# A minibinder against a rubrerythrin diiron-binding domain-containing protein

Target, from Gammaproteobacteria: MTSIPSGYPDDQLEAFALLATRDKLSIDDMKILALLEAAGETFYLAAAAAVDHPEAKDLLTRNGQEERGHAHRLLKALALLGEDYTLPADADNPYVQPMDLTGIINADLLSIIQQSEADGDLQYQVWADAESNEAVAKILRQNGVEETRHGERVNQVVALL

Starting binder: IKEIEEVLSKAKTKEEKIDVLYDLIYYYIDQAEKNKNDKKLAREYPTMATLSLIILIRVLLMN

This is the structural model for those sequences.
Amino acid sequence: MTSIPSGYPDDQLEAFALLATRDKLSIDDMKILALLEAAGETFYLAAAAAVDHPEAKDLLTRNGQEERGHAHRLLKALALLGEDYTLPADADNPYVQPMDLTGIINADLLSIIQQSEADGDLQYQVWADAESNEAVAKILRQNGVEETRHGERVNQVVALL
Amino acid sequence: IKEIEEVLSKAKTKEEKIDVLYDLIYYYIDQAEKNKNDKKLAREYPTMATLSLIILIRVLLMN
């Protein structure tokens, strides 16, 4: 019923902490990562809804769309490894949580989020370095580079507030 | 996670938890920069900052 492999946490915090201990992602680790990436879209769309500036909304929406794209790129990596995995609907993704970020989004929080995006790039590069399948490693590096670009967009949002 | 929870156990109100979490996040970010040439710490400190951020957002969303 749940899309979470046996033995993995259904809590976003615990799932992220677990993956951060990995040098090489297993098949099941990649499924967890895809679910976390899809959940990232929900966060950015809620953040876009919480800010008034039209360009800030657009920048945050773009980040959300790319998080969904990262999830689909991870499905491609799984297929290259012989695993046929399909993302569940958001309602069935345990890492997706409804959020009302109105009044919560501000420059200080966004600056911290920018740093978290840069850290995501580092994580992807560590996982890519350990990956023996070069096509899969390339996918992981591409997701990582885009995390850094997400941080750059968050910095643009901070400047508009 | 346990390290962050131990520090948070001293905070009694939502406002105190928010203050502690901001302090933790900035501490971990600062430590990541200071240790950028240590492979292990350069990965671990940013991870701790991100975990603290996830918890901060949860606290901010409370009531």
């Amino acid at each position: 019923m749940t899309s979470i492999p046996s033995g993995y946490p259904d809590d976003q915090l615990e799932a992220f902490a677990l993956l951060a201990t990995r040098d090489k992602l297993s098949i099941d680790d990649m499924k967890i990562l895809a679910l976390l990436e899809a959940a990232g879209e929900t966060f950015y769309l809620a953040a876009a809804a919480a800010v008034d500036h039209p360009e800030a909304k657009d920048l945050l929406t773009r980040n959300g769309q790319e998080e969904r794209g990262h999830a689909h790129r991870l499905l491609k990596a799984l297929a290259l490894l012989g695993e046929d995995y399909t993302l569940p609907a958001d309602a069935d993704n345990p890492y997706v949580q409804p959020m009302d970020l109105t009044g919560i989004i501000n420059a200080d929080l966004l600056s911290i989020i920018q740093q978290s995006e840069a850290d995501g790039d580092l994580q992807y590069q560590v996982w890519a370095d350990a990956e023996s399948n070069e096509a899969v490693a390339k996918i992981l590096r591409q997701n990582g580079v885009e995390e850094t670009r997400h941080g750059e967009r968050v910095n643009q949002v901070v400047a508009l507030l | 996670i346990k390290e962050i929870e131990e520090v948070l156990s001293k905070a009694k109100t939502k406002e105190e938890k928010i203050d502690v979490l901001y302090d933790l996040i900035y501490y971990y970010i600062d430590q990541a920069e200071k240790n950028k040439n240590d492979k292990k710490l350069a990965r671990e400190y940013p991870t701790m900052a991100t975990l603290s951020l996830i918890i901060l957002i949860r606290v901010l969303l409370m009531n």

The site is mostly helical. On the target, Leu13, Phe16 and Ala20 form one nonpolar stretch and Leu109, Ile112 and Ile113 another, with polar side chains and loops around them. The binder lays its helix 3 across this surface, while helix 2 meets target Ile112 and Gln115. All structures and outcomes here are computed, so binding is a model's prediction and has not been measured.

## Along helix 3

Arg43Ile is a poorer predicted binder than the starting design, which serves as the current lead. The binder's arginine forms a salt bridge with target Asp23 and hydrogen bonds to Gln123 and the backbone of Ala20 and Arg22. Isoleucine only rests against target Leu122 and Val126, apparently a poor exchange for that polar network.

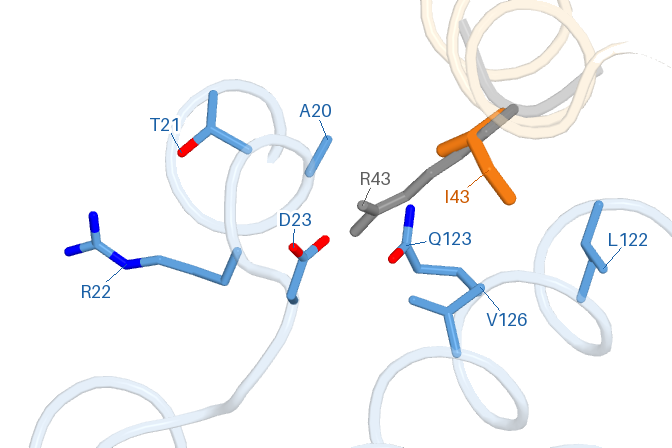
Arg43Ile with target Ala20, Arg22, Asp23 and Gln123; in the close-ups, old side chains are gray, new ones orange and target residues blue. The close-ups each come from a single predicted structure, whose polar contacts are dashed; the text counts only contacts that most of the models share.

Arg58Lys is predicted to be tolerated, and the current lead stands. Farther along helix 3, lysine supplies the same positive charge as arginine and keeps the salt bridge to target Asp11.

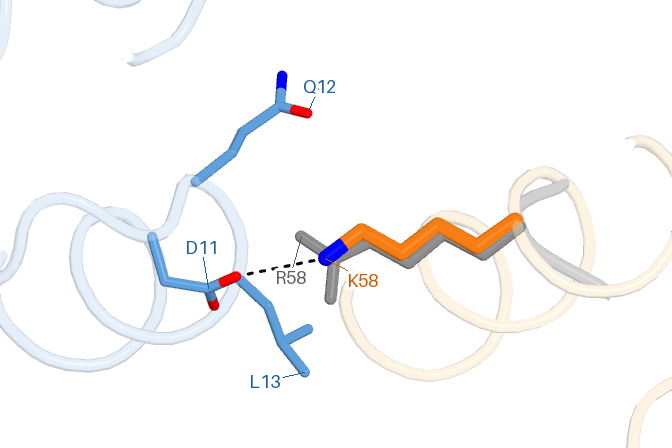
Arg58Lys with target Asp11, Gln12 and Leu13.

Leu61Trp is predicted to be damaging. Near the binder's C-terminus, both side chains meet Met99 and Ile104 in a target loop. The indole finds no new partner and may be awkwardly large here.

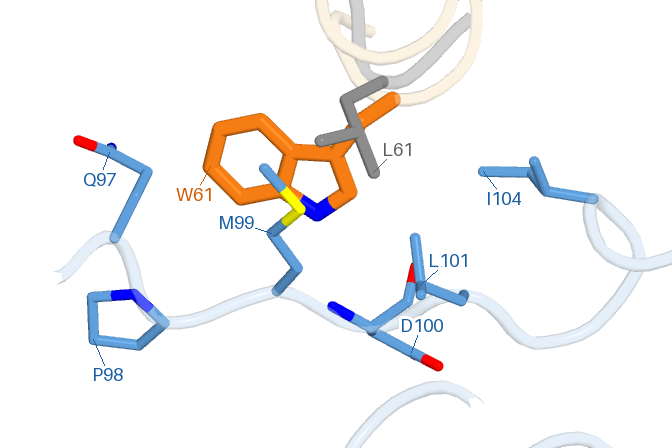
Leu61Trp with target Met99, Leu101 and Ile104.

Leu51Ala leaves predicted binding about level and is not kept. In mid-helix, leucine covers target Leu13, Phe16 and Ala17, whereas alanine just grazes the first two. Binder Thr47 and Ile54 now reach target Phe16, which may compensate.

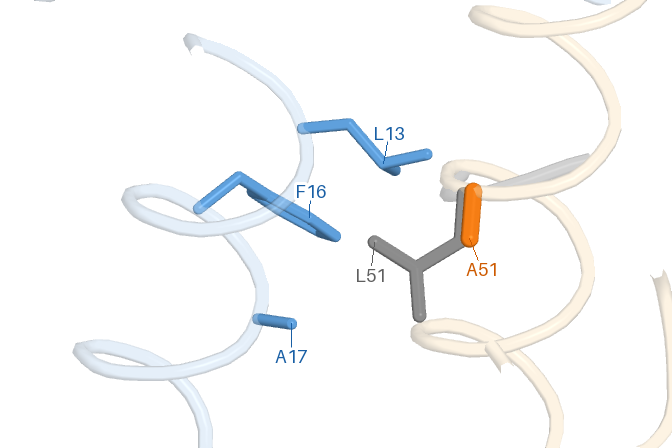
Leu51Ala with target Leu13, Phe16 and Ala17.

Ile54Val is predicted to be neutral, so isoleucine stays. Valine is one carbon shorter but still lies against target Leu13, preserving the nonpolar contact.

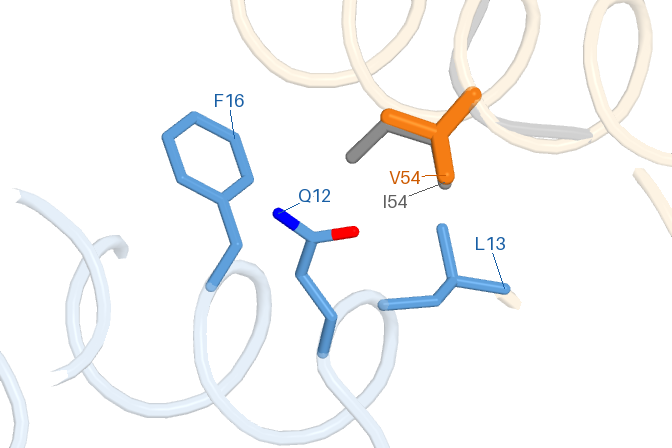
Ile54Val with target Gln12, Leu13 and Phe16.

Arg43Trp makes a poorer predicted binder. Tryptophan keeps the hydrogen bond to the target's Ala20 backbone and leans on Gln123 and Val126, but loses the salt bridge and arginine's other hydrogen bonds. As with isoleucine, nonpolar surface seems unable to replace them.

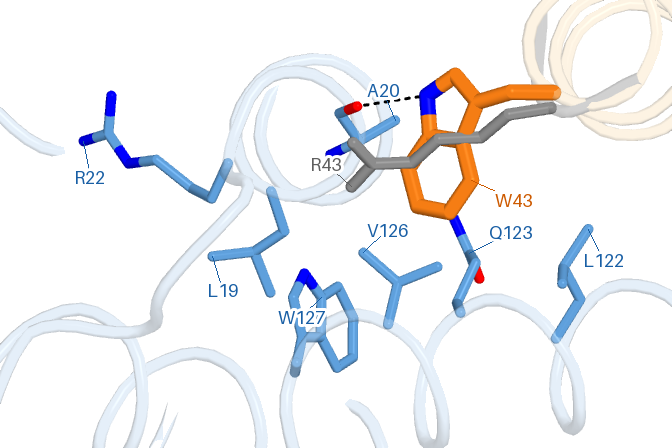
Arg43Trp with target Ala20, Arg22, Gln123 and Val126.

## Around target Ile112

Tyr22Phe + Ile54Thr + Leu56His is a far poorer predicted binder. In the current lead, Tyr22 on helix 2 meets target Ile112, while on helix 3 Ile54 meets target Leu13 and Leu56 skims target Leu109. The mutant cannot be placed reliably on the target. Making two nonpolar positions polar could be responsible, but the three effects cannot be separated.

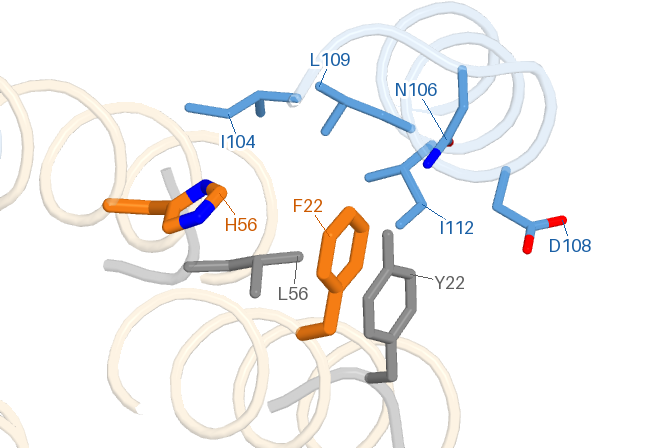
Tyr22Phe and Leu56His with target Asp108, Leu109 and Ile112.

Leu53Lys is predicted to be severely damaging, again leaving no trustworthy model of the complex. This helix 3 leucine sits against target Ile112 and Ile113. Burying a charge there would be costly, which probably explains the result.

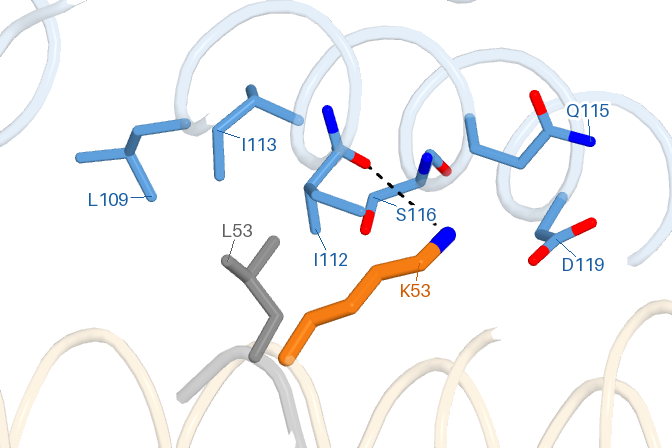
Leu53Lys with target Leu109, Ile112, Ile113 and Ser116.

Ile29Gln is a better predicted binder and becomes the current lead. Both side chains touch target Gln115 from helix 2, and an amide may suit that polar neighbor better. Elsewhere, binder Ile54 reaches target Phe16 and binder Thr47 loses its hydrogen bond to target Gln123. Those shifts also accompany Leu51Ala and Arg43Trp, so they hardly explain the gain.

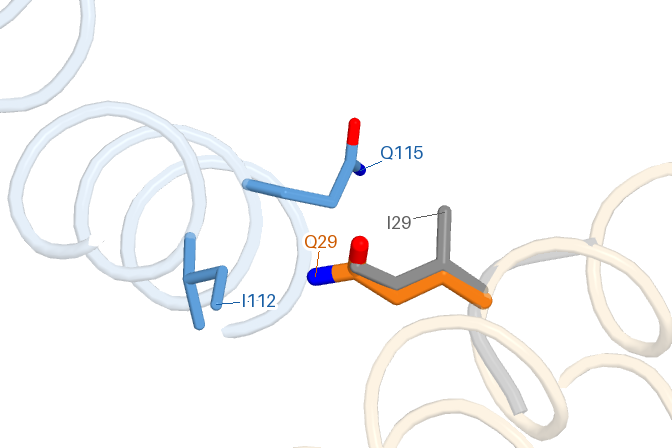
Ile29Gln with target Ile112 and Gln115.

## The Leu13 patch and other parts of the interface

Arg58Asp is predicted to be tolerated but is not adopted. The salt bridge to target Asp11 disappears, and aspartate only brushes target Gln97. Since even charge reversal makes little difference, this bridge probably contributes little.

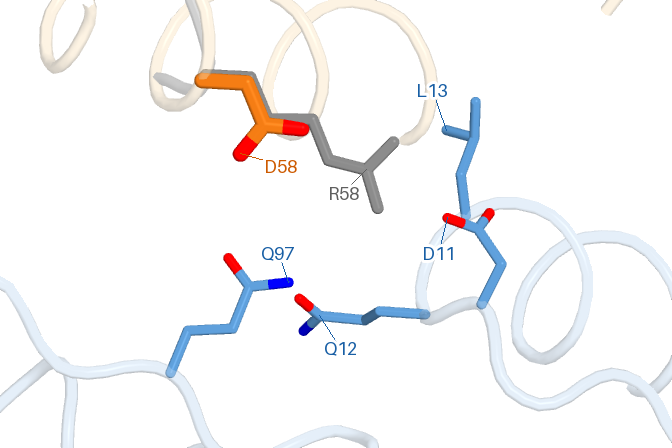
Arg58Asp with target Asp11, Leu13 and Gln97.

Gln29Met + Leu56Tyr + Arg58Lys gives a poorer predicted binder. Methionine still touches target Gln115, tyrosine sits more fully on target Leu109, and lysine retains the bridge to target Asp11. Binder Ile57 shifts from target Phe43 to Leu109. Arg58Lys was neutral alone, so suspicion falls on the other two mutations, without distinguishing them.

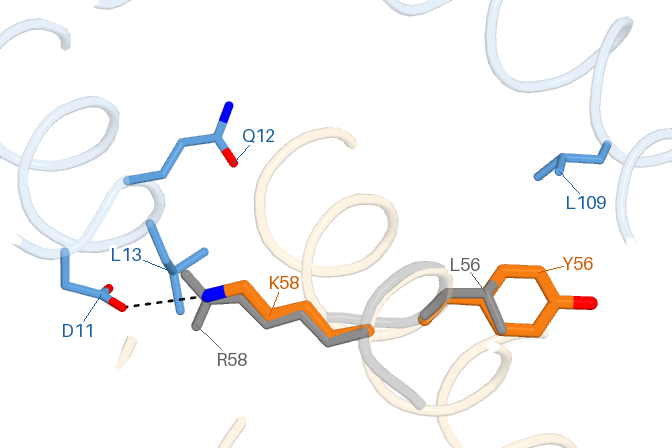
Arg58Lys and Leu56Tyr with target Asp11, Leu13 and Leu109.

Leu51Phe is predicted to be damaging. The ring meets the same target residues as leucine, Leu13, Phe16 and Ala17, but binder Ile1 loses target Glu14 and binder Thr47 loses target Ala20. Given that alanine is tolerated, the extra bulk may be pushing the surfaces apart.

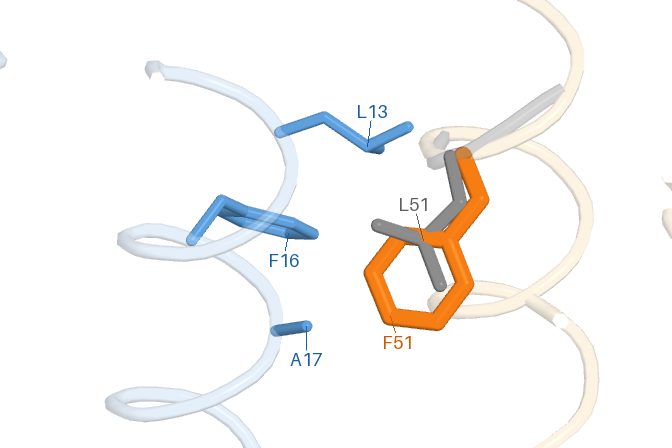
Leu51Phe with target Leu13, Phe16 and Ala17.

Asp23Ser has little predicted effect and is set aside. This is the binder's own Asp23, on helix 2, and neither it nor serine makes a lasting contact with the target.

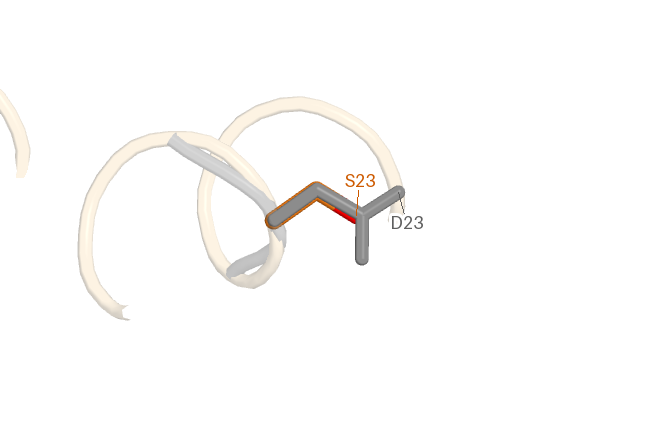
Asp23Ser on the binder, with no target residue near enough to draw.

With Leu51Ile, predicted binding is essentially unchanged, so leucine remains. Isoleucine holds target Leu13 and Phe16 but gives up Ala17, and binder Ile54 slips off target Phe16. The position seems indifferent among the aliphatic side chains tried.

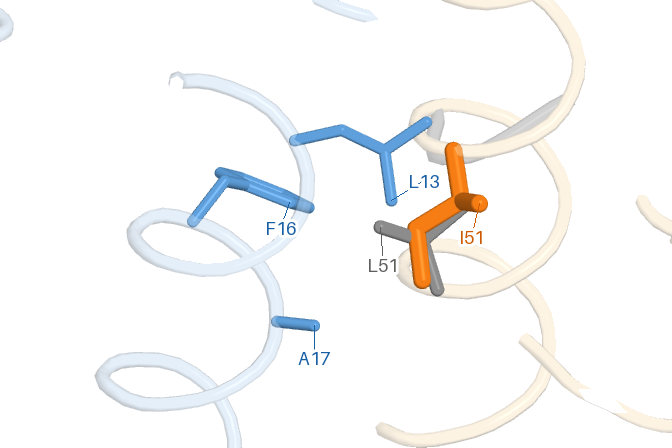
Leu51Ile with target Leu13, Phe16 and Ala17.

Ile1Val is predicted to be advantageous and joins Ile29Gln in the current lead. At the binder's N-terminal loop, isoleucine touches target Leu13, Glu14 and Ala17, and valine only Leu13. Far away, binder Leu61 picks up target Leu101. The smaller residue may let the binder settle differently, though the contacts offer no clear explanation.

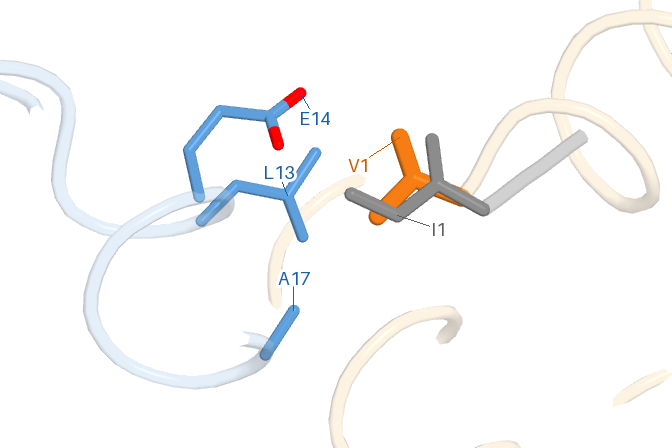
Ile1Val with target Leu13, Glu14 and Ala17.

## Across the face of helices 2 and 3

Tyr26Leu + Arg43Met + Leu56Phe is a poorer predicted binder. On helix 2, leucine scarcely reaches target Ile112, which tyrosine touched, while on helix 3 phenylalanine makes fuller contact with target Leu109. Methionine trades arginine's salt bridge and backbone hydrogen bonds for contact with target Leu122, Gln123 and Val126. That loss echoes the earlier Arg43 mutations, although the other two changes may contribute.

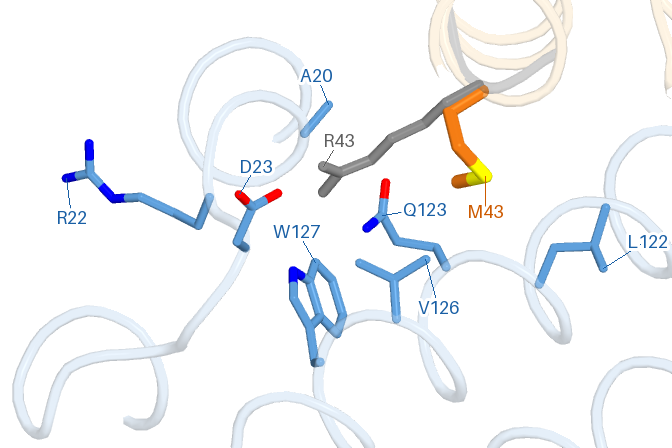
Arg43Met with target Ala20, Arg22, Asp23, Leu122 and Val126.

Pro46Arg + Thr50Gln + Ile54Phe, all on helix 3, yields a better predicted binder and is carried forward as the current lead. Arginine keeps proline's contact with target Asp119 and adds Leu122; removing proline may also steady the helix. Glutamine preserves threonine's contact with target Phe16 and its hydrogen bond to Ser116. Phenylalanine extends isoleucine's coverage of target Leu13 and Phe16 to Gln12.

On helix 2, Tyr22 now also reaches target Asp108 and Leu109, and Gln29 hydrogen bonds to the target's Ile112 backbone. Some contacts lapse, including binder Val1 with target Leu13 and binder Leu53 with target Ile113. Broader coverage may account for the gain, but no single mutation can be credited.

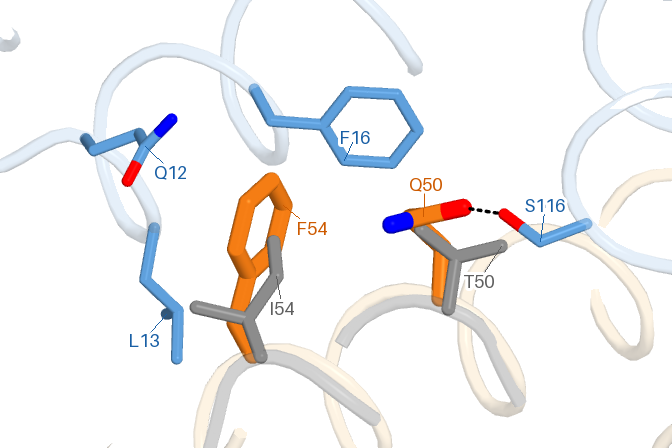
Ile54Phe and Thr50Gln with target Gln12, Leu13, Phe16 and Ser116.

Leu56Lys is predicted to be damaging. Leucine skims target Leu109, and lysine instead grazes target Ile112. Although binder Gln50 gains contacts, binder Tyr22 loses target Asp108, Leu109 and Ile112. A charge beside this nonpolar patch may disturb the tyrosine's seating.

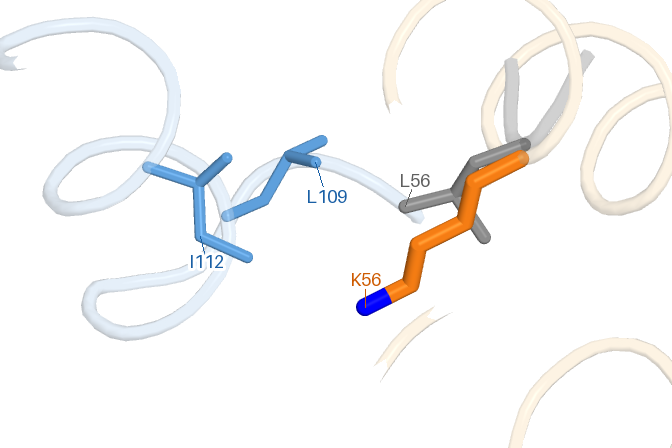
Leu56Lys with target Leu109 and Ile112.

Leu61Phe produces a poorer predicted binder and is dropped. The ring keeps leucine's contact with target Met99 and adds Asp100, while binder Tyr22 loses target Leu109. Together with the tryptophan result, this suggests that the target loop accommodates aromatic bulk poorly.

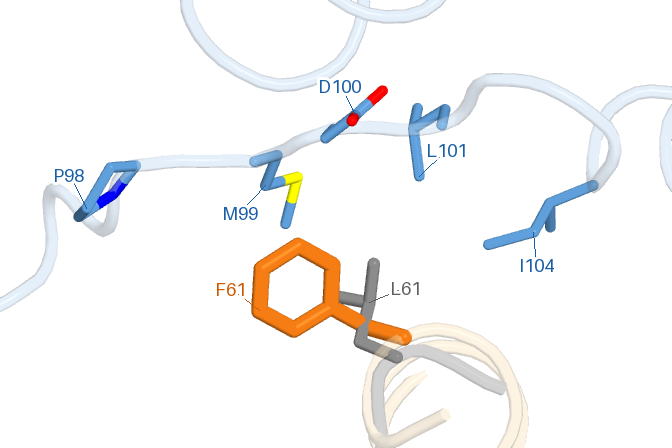
Leu61Phe with target Met99, Asp100 and Ile104.

## What the target wants

The best design carries Ile1Val + Ile29Gln + Pro46Arg + Thr50Gln + Ile54Phe. It is a far better predicted binder than the start, with a confidently modelled interface.

Its sequence: VKEIEEVLSKAKTKEEKIDVLYDLIYYYQDQAEKNKNDKKLAREYRTMAQLSLFILIRVLLMN

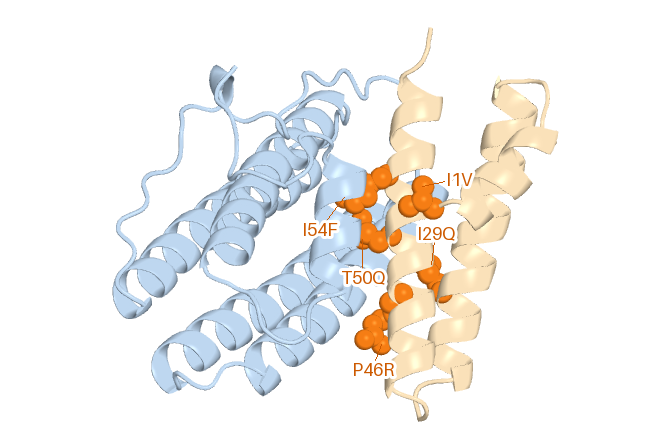
The final complex, with the target pale blue, the binder pale orange and side chains that differ from the start as orange spheres.

The predictions favor a nonpolar center with polar partners around it. Binder Arg43 appears to anchor one end through target Asp23 and the nearby backbone, and binder Leu53 supplies a nonpolar side chain against target Ile112, which Tyr22, Ile25 and Tyr26 of helix 2 also touch. Facing target Leu13 and Phe16, binder position 51 accepts alanine, leucine or isoleucine.

Glutamine is favored over isoleucine at binder position 29, beside target Gln115, and valine over isoleucine at position 1. Arg46, Gln50 and Phe54 are supported as a set. Binder positions 23 and 58 look permissive, despite the salt bridge at 58.

The predictions argue against nonpolar replacements for Arg43, aromatic rings at binder positions 51 and 61, and lysine at 56 or, especially, 53. Leucine remains the best-supported choice at 53, 56 and 61.